# A nanobody against a Lysinibacillus DUF2187 protein

The target is a DUF2187 family protein from Lysinibacillus, possibly just one domain of it: MKKSTRVAKEGDIVAFTRSNFSCEGVVITVRSETVMVELQFEYAEMLGLTNNLTVVNHKNYRILRKSSLSLRDRVS

The starting nanobody is: QVQLVESGGGSVQAGGSLRLSCAASGRVSSRSPMAWFRQAPGKERENVAVIRGNGGSTYYAESVKGRFTISRDNAKNTVYLQMNSLKPEDTAVYYCAALVQVPIDSTIPILRPYWGQGTQVTVSS

This is the structural model for those sequences.
Amino acid sequence: MKKSTRVAKEGDIVAFTRSNFSCEGVVITVRSETVMVELQFEYAEMLGLTNNLTVVNHKNYRILRKSSLSLRDRVS
Amino acid sequence: QVQLVESGGGSVQAGGSLRLSCAASGRVSSRSPMAWFRQAPGKERENVAVIRGNGGSTYYAESVKGRFTISRDNAKNTVYLQMNSLKPEDTAVYYCAALVQVPIDSTIPILRPYWGQGTQVTVSS
């Protein structure tokens, strides 16, 4: 039985899988079953994703860094 | 460690051709997506072409379709950009980029972007 069920918060950096790669991104929205994660622009184009926003189920990511205030600064 | 070394830039007359090379070393493998970007003076850096790993697709910016070809030689760990029918608006610094799975502070590697130093392409009319 997996032990980690912690839900990420907005601004957290999470790791998840896309296109057979372990990717990281910033959580911008938390929903009941999922989070919306923002990738760097270069990742989307180079991985063949439709855009830099992706939805990840809470079971499918790990938290790499917990946010402090960095979410407010991610939109520049 | 990862290194990307570009070569093949230079000056050429409009209508001419150049072939850029990007030799990759370290953790760059045939699975790593690789790309060429360019930046002209006063403009934002733009993606030119992408070659995705393990038989993945290629992508070309609309402005270069039919004129540029990206290719990869996995045995040499090298990516090429064949640039034909060059125009003055192709003048820019061209950058090689790769997404490489590297360990950060865990046992699971994470994709990280790496960039070459850039090579100047100048197309005169």

The site on the target joins a helix, which presents Glu42, Tyr43, Glu45, Met46 and Leu47, to strands carrying Ala15, Phe21 through Glu24, Arg62 and Leu64. The nanobody meets it with all three binding loops (CDR1, CDR2 and CDR3) and a few framework residues. Numbering runs sequentially along each chain and follows no antibody scheme.

Every structure and binding effect here comes from computation, not from experiment. Each design makes substitutions in the template, meaning the best nanobody so far, and is compared with it.

## CDR3 across the strands and helix

Gln101→Met/Ile110→Asn gives a predicted loss. In the template, CDR3's Gln101 rests against the target's Phe21, while Ile110 spreads over its Ala15, Ser22, Cys23, Glu24 and Leu64. The variant has no reliable modelled placement. Polar asparagine may be a poor replacement for that broad nonpolar contact, but the methionine could also be responsible.

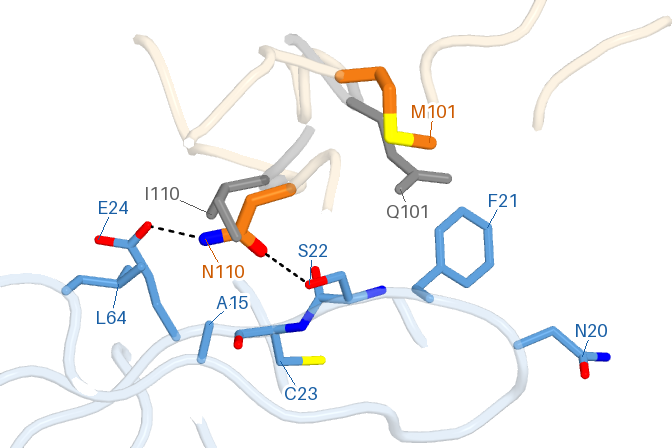
Gln101→Met/Ile110→Asn near the target's Phe21, Ser22, Glu24 and Leu64, with old side chains gray, new ones orange and target residues blue. Here and below, any dashes link polar atoms that lie close in one sampled model; the discussion ignores those that don't recur across predictions.

With Leu99→Glu, predicted binding is reduced. This CDR3 leucine nestles against Tyr43, Met46 and Leu47 on the target helix, and the glutamate version finds no dependable fit. Burying a charge among those hydrophobic side chains is probably costly, especially on an already acidic helix.

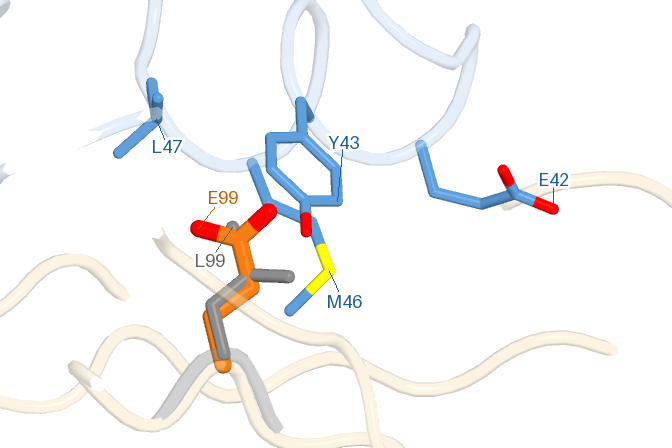
Leu99→Glu, overlaid on the template's pose, beside the target's Glu42, Tyr43, Met46 and Leu47.

Leu111→Arg/Pro113→Asp ranks worse. Leu111 touches the target's Phe21, Tyr43 and Leu47, and its backbone hydrogen-bonds to Ser22 and Tyr43 there. Pro113 also leans on that tyrosine. The new contacts cannot be read with confidence, but two charges plausibly suit this greasy junction of strand and helix poorly.

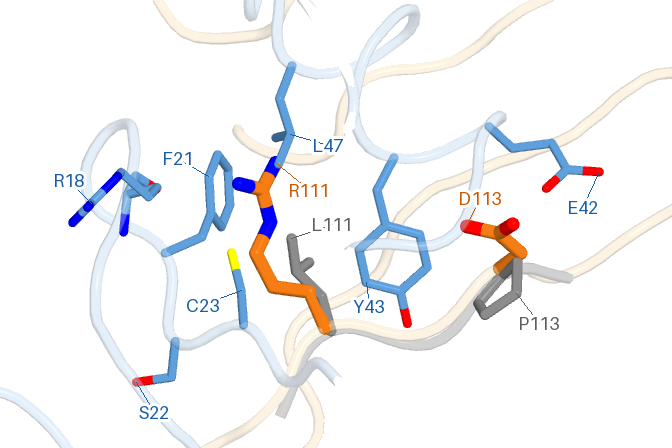
Leu111→Arg/Pro113→Asp, overlaid on the template's pose, near the target's Phe21, Ser22, Tyr43 and Leu47.

Leu99→Ser is expected to make a weaker binder. Serine is too short to cover the target's Tyr43, Met46 and Leu47 as leucine does, and the complex becomes uncertain. Since serine is neutral, avoiding charge is apparently not enough: the position seems to need nonpolar bulk.

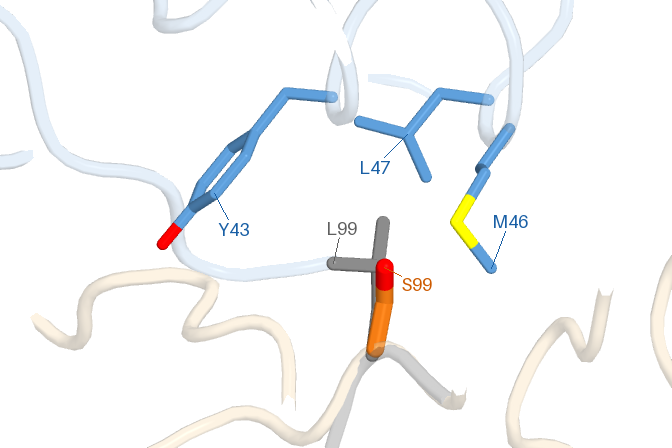
Leu99→Ser, overlaid on the template's pose, facing the target's Tyr43, Met46 and Leu47.

## The patch around Phe21 and Met46

Pro33→Ser/Leu99→Val brings a predicted loss. CDR1's Pro33 bridges the target's Phe21 and Met46, next to the helix patch under Leu99. No clear arrangement emerges for the variant. Serine gives up proline's rigid ring and valine is a carbon shorter than leucine, so either could loosen the packing.

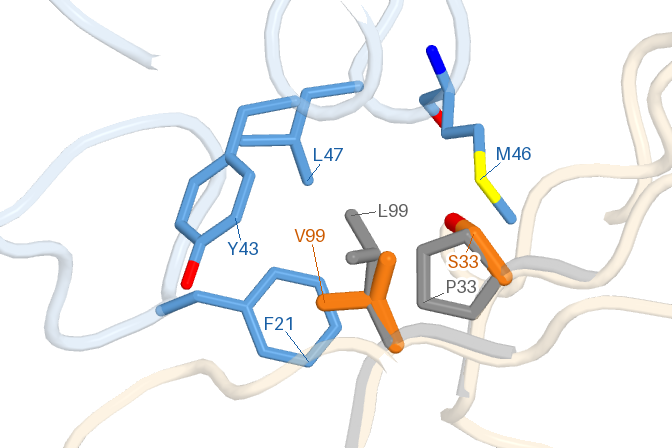
Pro33→Ser/Leu99→Val, overlaid on the template's pose, with the target's Phe21, Tyr43, Met46 and Leu47.

Predicted binding is reduced by Ile110→Gly/Pro113→Leu. Glycine removes the side chain that lies along the target's strands, while leucine replaces the proline against its Tyr43. Both changes may make CDR3 more flexible, but the model leaves the docking unresolved and their effects cannot be separated.

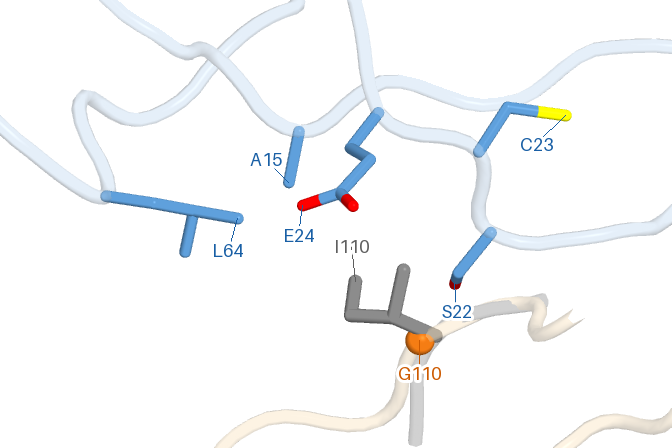
Ile110→Gly, overlaid on the template's pose, beside the target's Ala15, Ser22, Cys23, Glu24 and Leu64.

Ala97→Gln/Leu99→Tyr ranks below the template. Ala97, at the base of CDR3, only grazes the target's Met46, which Leu99 contacts fully. Both replacements are larger and more polar. They may crowd the helix, although there is no trustworthy structure to confirm it.

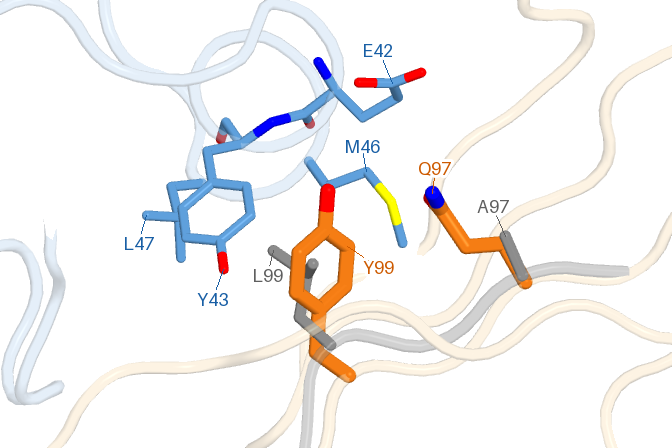
Ala97→Gln/Leu99→Tyr, overlaid on the template's pose, against the target's Glu42, Tyr43, Met46 and Leu47.

For Pro33→Gly/Ile110→Leu, the result is a predicted loss. Glycine lacks the ring that meets the target's Phe21 and Met46, and leucine branches differently from the isoleucine on the strands. The binding mode is unclear. Keeping position 110 hydrophobic does not suffice in this pair, though the glycine alone might explain the loss.

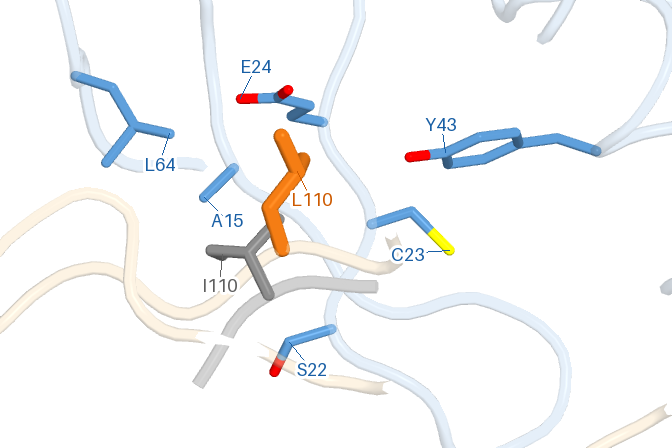
Ile110→Leu, overlaid on the template's pose, near the target's Ala15, Ser22, Cys23, Glu24 and Leu64.

Leu99→Phe/Ile110→Gly is expected to bind more weakly. It puts a rigid aromatic ring where leucine fits the target helix and strips away isoleucine's contact with the strands. Two packing sites change together, and the nanobody gets no convincing placement, so this says little about phenylalanine by itself.

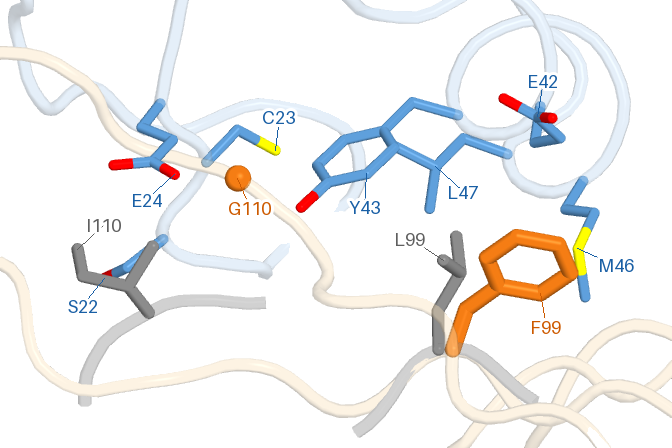
Leu99→Phe/Ile110→Gly, overlaid on the template's pose, with the target's Ser22, Glu24, Tyr43, Met46 and Leu47.

## The polar contacts and Arg62

Arg52→Gln/Ile110→Asn ranks worse. CDR2's Arg52 hydrogen-bonds to the backbone of the target's Glu45 and Met46 and lies against its Leu47. A long, positive side chain suits the exposed carbonyls at the end of a helix, and glutamine may not reach them. However, the variant's geometry is uncertain, and it also gives up Ile110.

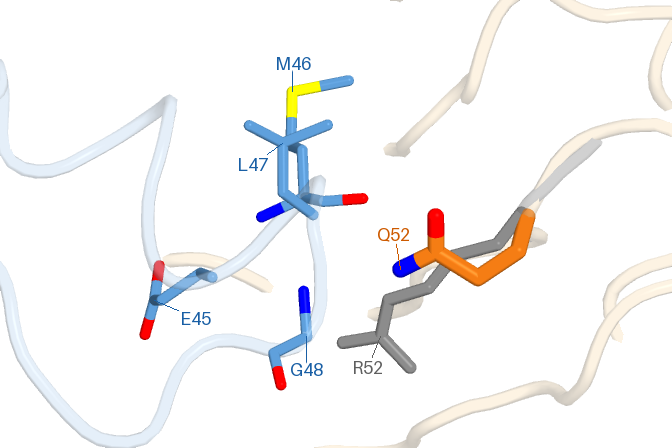
Arg52→Gln, overlaid on the template's pose, by the target's Glu45, Met46, Leu47 and Gly48.

With Ile104→Leu/Arg112→Trp, predicted binding falls. Both positions are in CDR3, where Ile104 makes no consistent target contact and Arg112 forms a salt bridge with the target's Glu24. Tryptophan cannot supply that charge pairing. This is the likelier cause, although the substitutions are not isolated and the complex is poorly defined.

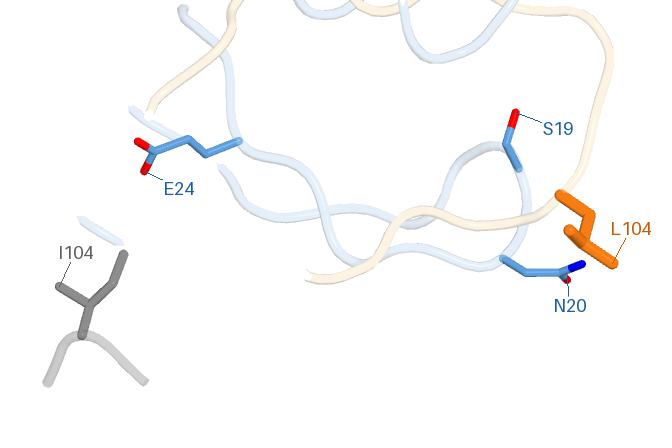
Ile104→Leu, overlaid on the template's pose, near the target's Ser19, Asn20 and Glu24.

Ile108→Ser gives a predicted gain. The CDR3 isoleucine lies against the target's Arg62, whereas serine just brushes that residue and Ser22. Elsewhere, framework Phe37 moves its contact from the target's Glu42 to Met46, while Pro113 gains packing and framework Trp115 a hydrogen bond with that glutamate. A small polar residue may suit this spot and let the nanobody settle differently on the helix. This design becomes the template.

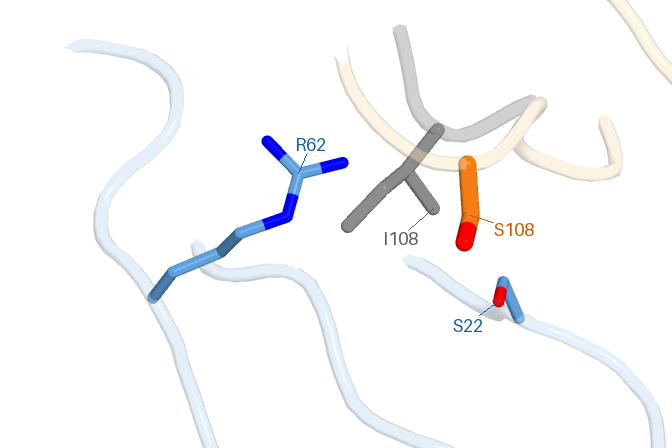
Ile108→Ser beside the target's Ser22 and Arg62.

Arg52→Tyr/Pro113→Tyr is expected to be a much weaker binder. In the new template, Arg52 hydrogen-bonds to the backbone of the target's Met46, and Pro113 sits against its Glu42 and Tyr43. No credible docking remains. Losing the arginine's bond and forcing bulky rings against the helix are both plausible causes.

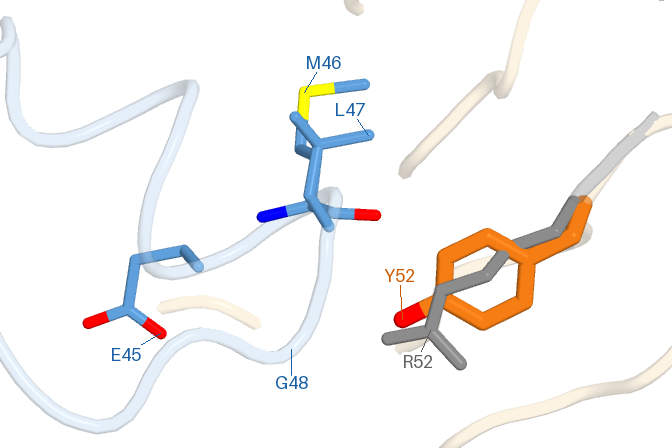
Arg52→Tyr, overlaid on the template's pose, by the target's Glu45, Met46, Leu47 and Gly48.

Met34→Ser/Thr107→Tyr improves predicted binding. CDR1 position 34 only skims the target's Met46, before and after. In CDR3, Thr107 both packs against and hydrogen-bonds to the target's Arg62, and tyrosine keeps only the packing. Pro113 also loses touch with the target's Tyr43. An aromatic ring can pair favorably with arginine, but the contacts do not clearly explain the gain or assign it to either substitution. Both join Ser108 in the template.

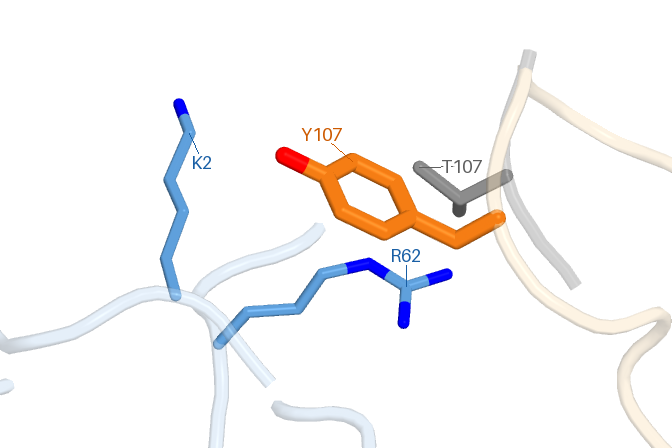
Thr107→Tyr near the target's Lys2 and Arg62.

## The face opposite the helix

Arg31→Tyr/Pro113→Lys produces a large predicted loss. CDR1's Arg31 now has just a glancing contact with the target's Phe21, and Pro113 rests on its Glu42. Lysine might seem a natural partner for that glutamate, yet the variant has no well-defined fit. An opposite charge nearby does not ensure a gain, though the tyrosine may share the blame.

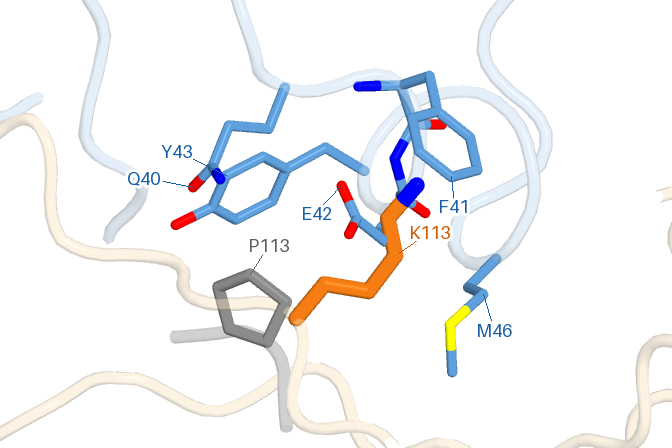
Pro113→Lys, overlaid on the template's pose, near the target's Gln40, Phe41, Glu42, Tyr43 and Met46.

Ala97→Tyr/Ile110→Tyr ranks far worse. In this template Ala97 sits against the target's Met46, and Ile110 against its Ser22, Cys23 and Glu24. The model cannot place the variant reliably. Either closely packed position may lack room for a tyrosine ring.

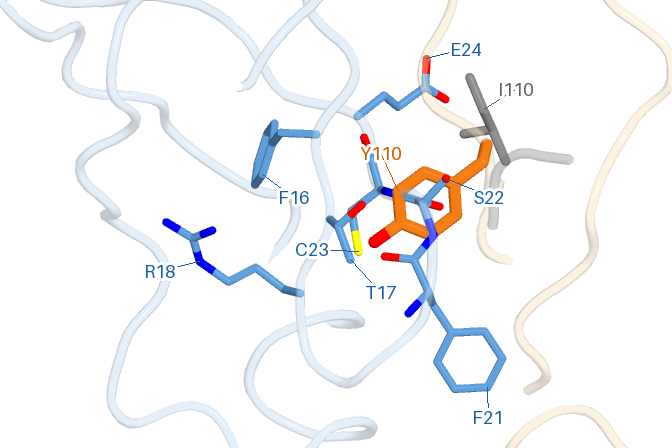
Ile110→Tyr, overlaid on the template's pose, with the target's Phe21, Ser22, Cys23 and Glu24.

Predicted binding is sharply reduced by Ala35→Arg. The CDR1 alanine touches the target's Met46. Arginine keeps that contact and adds packing and a salt bridge with its Glu42, but the nanobody shifts. Phe37, Ala97 and Pro113 lose their contacts with the target's Phe41, Met46 and Glu42, respectively. The new salt bridge seems not to repay the disruption caused by so large a side chain.

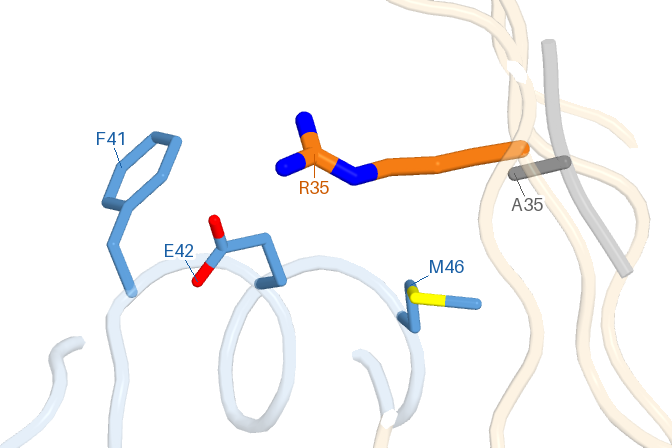
Ala35→Arg against the target's Phe41, Glu42 and Met46.

Arg31→Pro/Ala98→Thr gives a predicted loss. Position 31 gives up its faint contact with the target's Phe21, while CDR3 position 98 stays at the fringe of its Met46. Phe37 and Trp115 leave the target's Phe41, Phe37 meets its Glu42, and Pro113 trades that glutamate for Tyr43. Arg52 gains a hydrogen bond to the target's Glu45 backbone. These mixed changes offer no clear explanation.

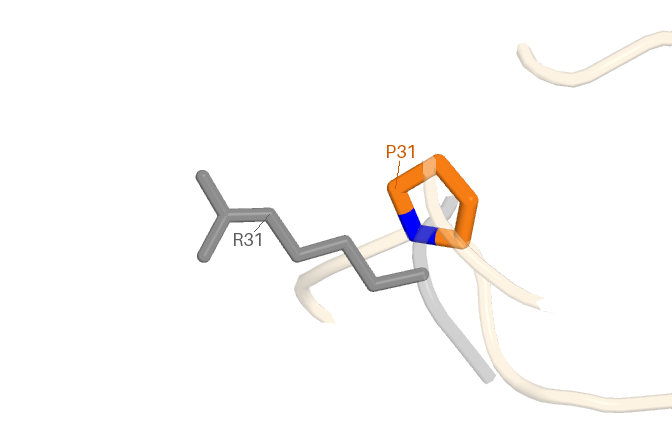
Arg31→Pro, with the template overlaid on the new pose and no target residue close enough to draw.

Val28→Ile/Pro113→Leu ranks better and becomes the template. CDR1 position 28 has no lasting target contact in either form. Leu113 replaces proline's packing on the target's Glu42 with light touches on its Gln40, Glu42, Tyr43 and Met46. Ser32, Phe37 and Arg52 gain contacts with the target's Phe21, Glu42 and Glu45 backbone, respectively. Meanwhile Leu111 leaves the target's Leu47, and Phe37 and Trp115 leave its Phe41.

Neither substitution can be credited alone. Leu113 also appeared in a lower-ranked design, so that earlier loss may reflect its partner Gly110 or the different template.

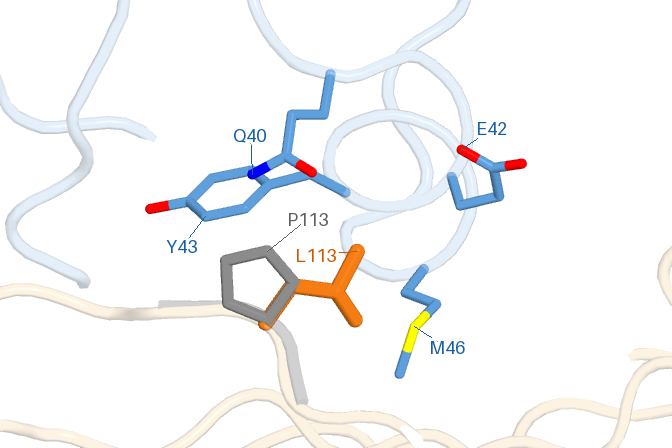
Pro113→Leu near the target's Gln40, Glu42, Tyr43 and Met46.

## The whole interface

The best design overall carries Val28→Ile/Met34→Ser/Thr107→Tyr/Ile108→Ser/Pro113→Leu. It ranks far above the starting nanobody, and its interface is predicted with confidence.

Its sequence is: QVQLVESGGGSVQAGGSLRLSCAASGRISSRSPSAWFRQAPGKERENVAVIRGNGGSTYYAESVKGRFTISRDNAKNTVYLQMNSLKPEDTAVYYCAALVQVPIDSYSPILRLYWGQGTQVTVSS

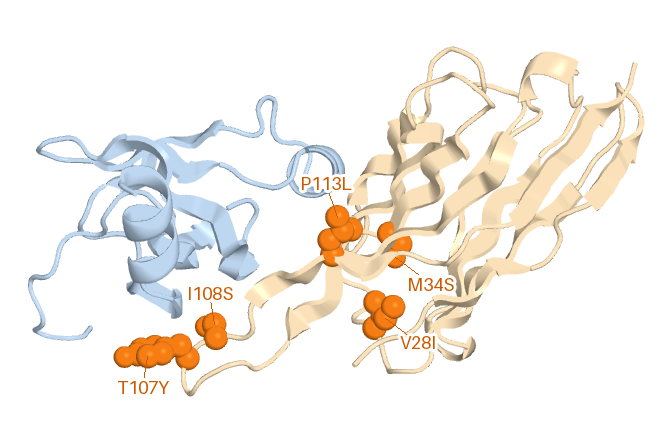
The final complex, with the target pale blue, the nanobody pale orange and side chains that differ from the start as orange spheres.

The predictions favor compact nonpolar coverage of the target's Phe21, Tyr43, Met46 and Leu47, supplied by the nanobody's Pro33, Ala35, Val50, Ala97, Leu99 and Leu111. Leu99 and a small residue at 35 have support from single substitutions. Ile110 along the strands also looks worth keeping, although it was only ever changed in pairs.

Around that core, the modelled interface uses Arg52 to bind the target helix's backbone, Arg112 to pair with the target's Glu24, and Leu111's backbone to bond with its Ser22 and Tyr43. Framework Phe37 and Trp115 cover the target's Glu42. At the target's Arg62, the favored arrangement combines Tyr107 packing, a salt bridge from Asp105 and a small Ser108 that hydrogen-bonds through its backbone.

The predictions argue against polar or charged residues at 99, extra bulk facing the target's Met46, and salt bridges gained at the expense of the surrounding fit.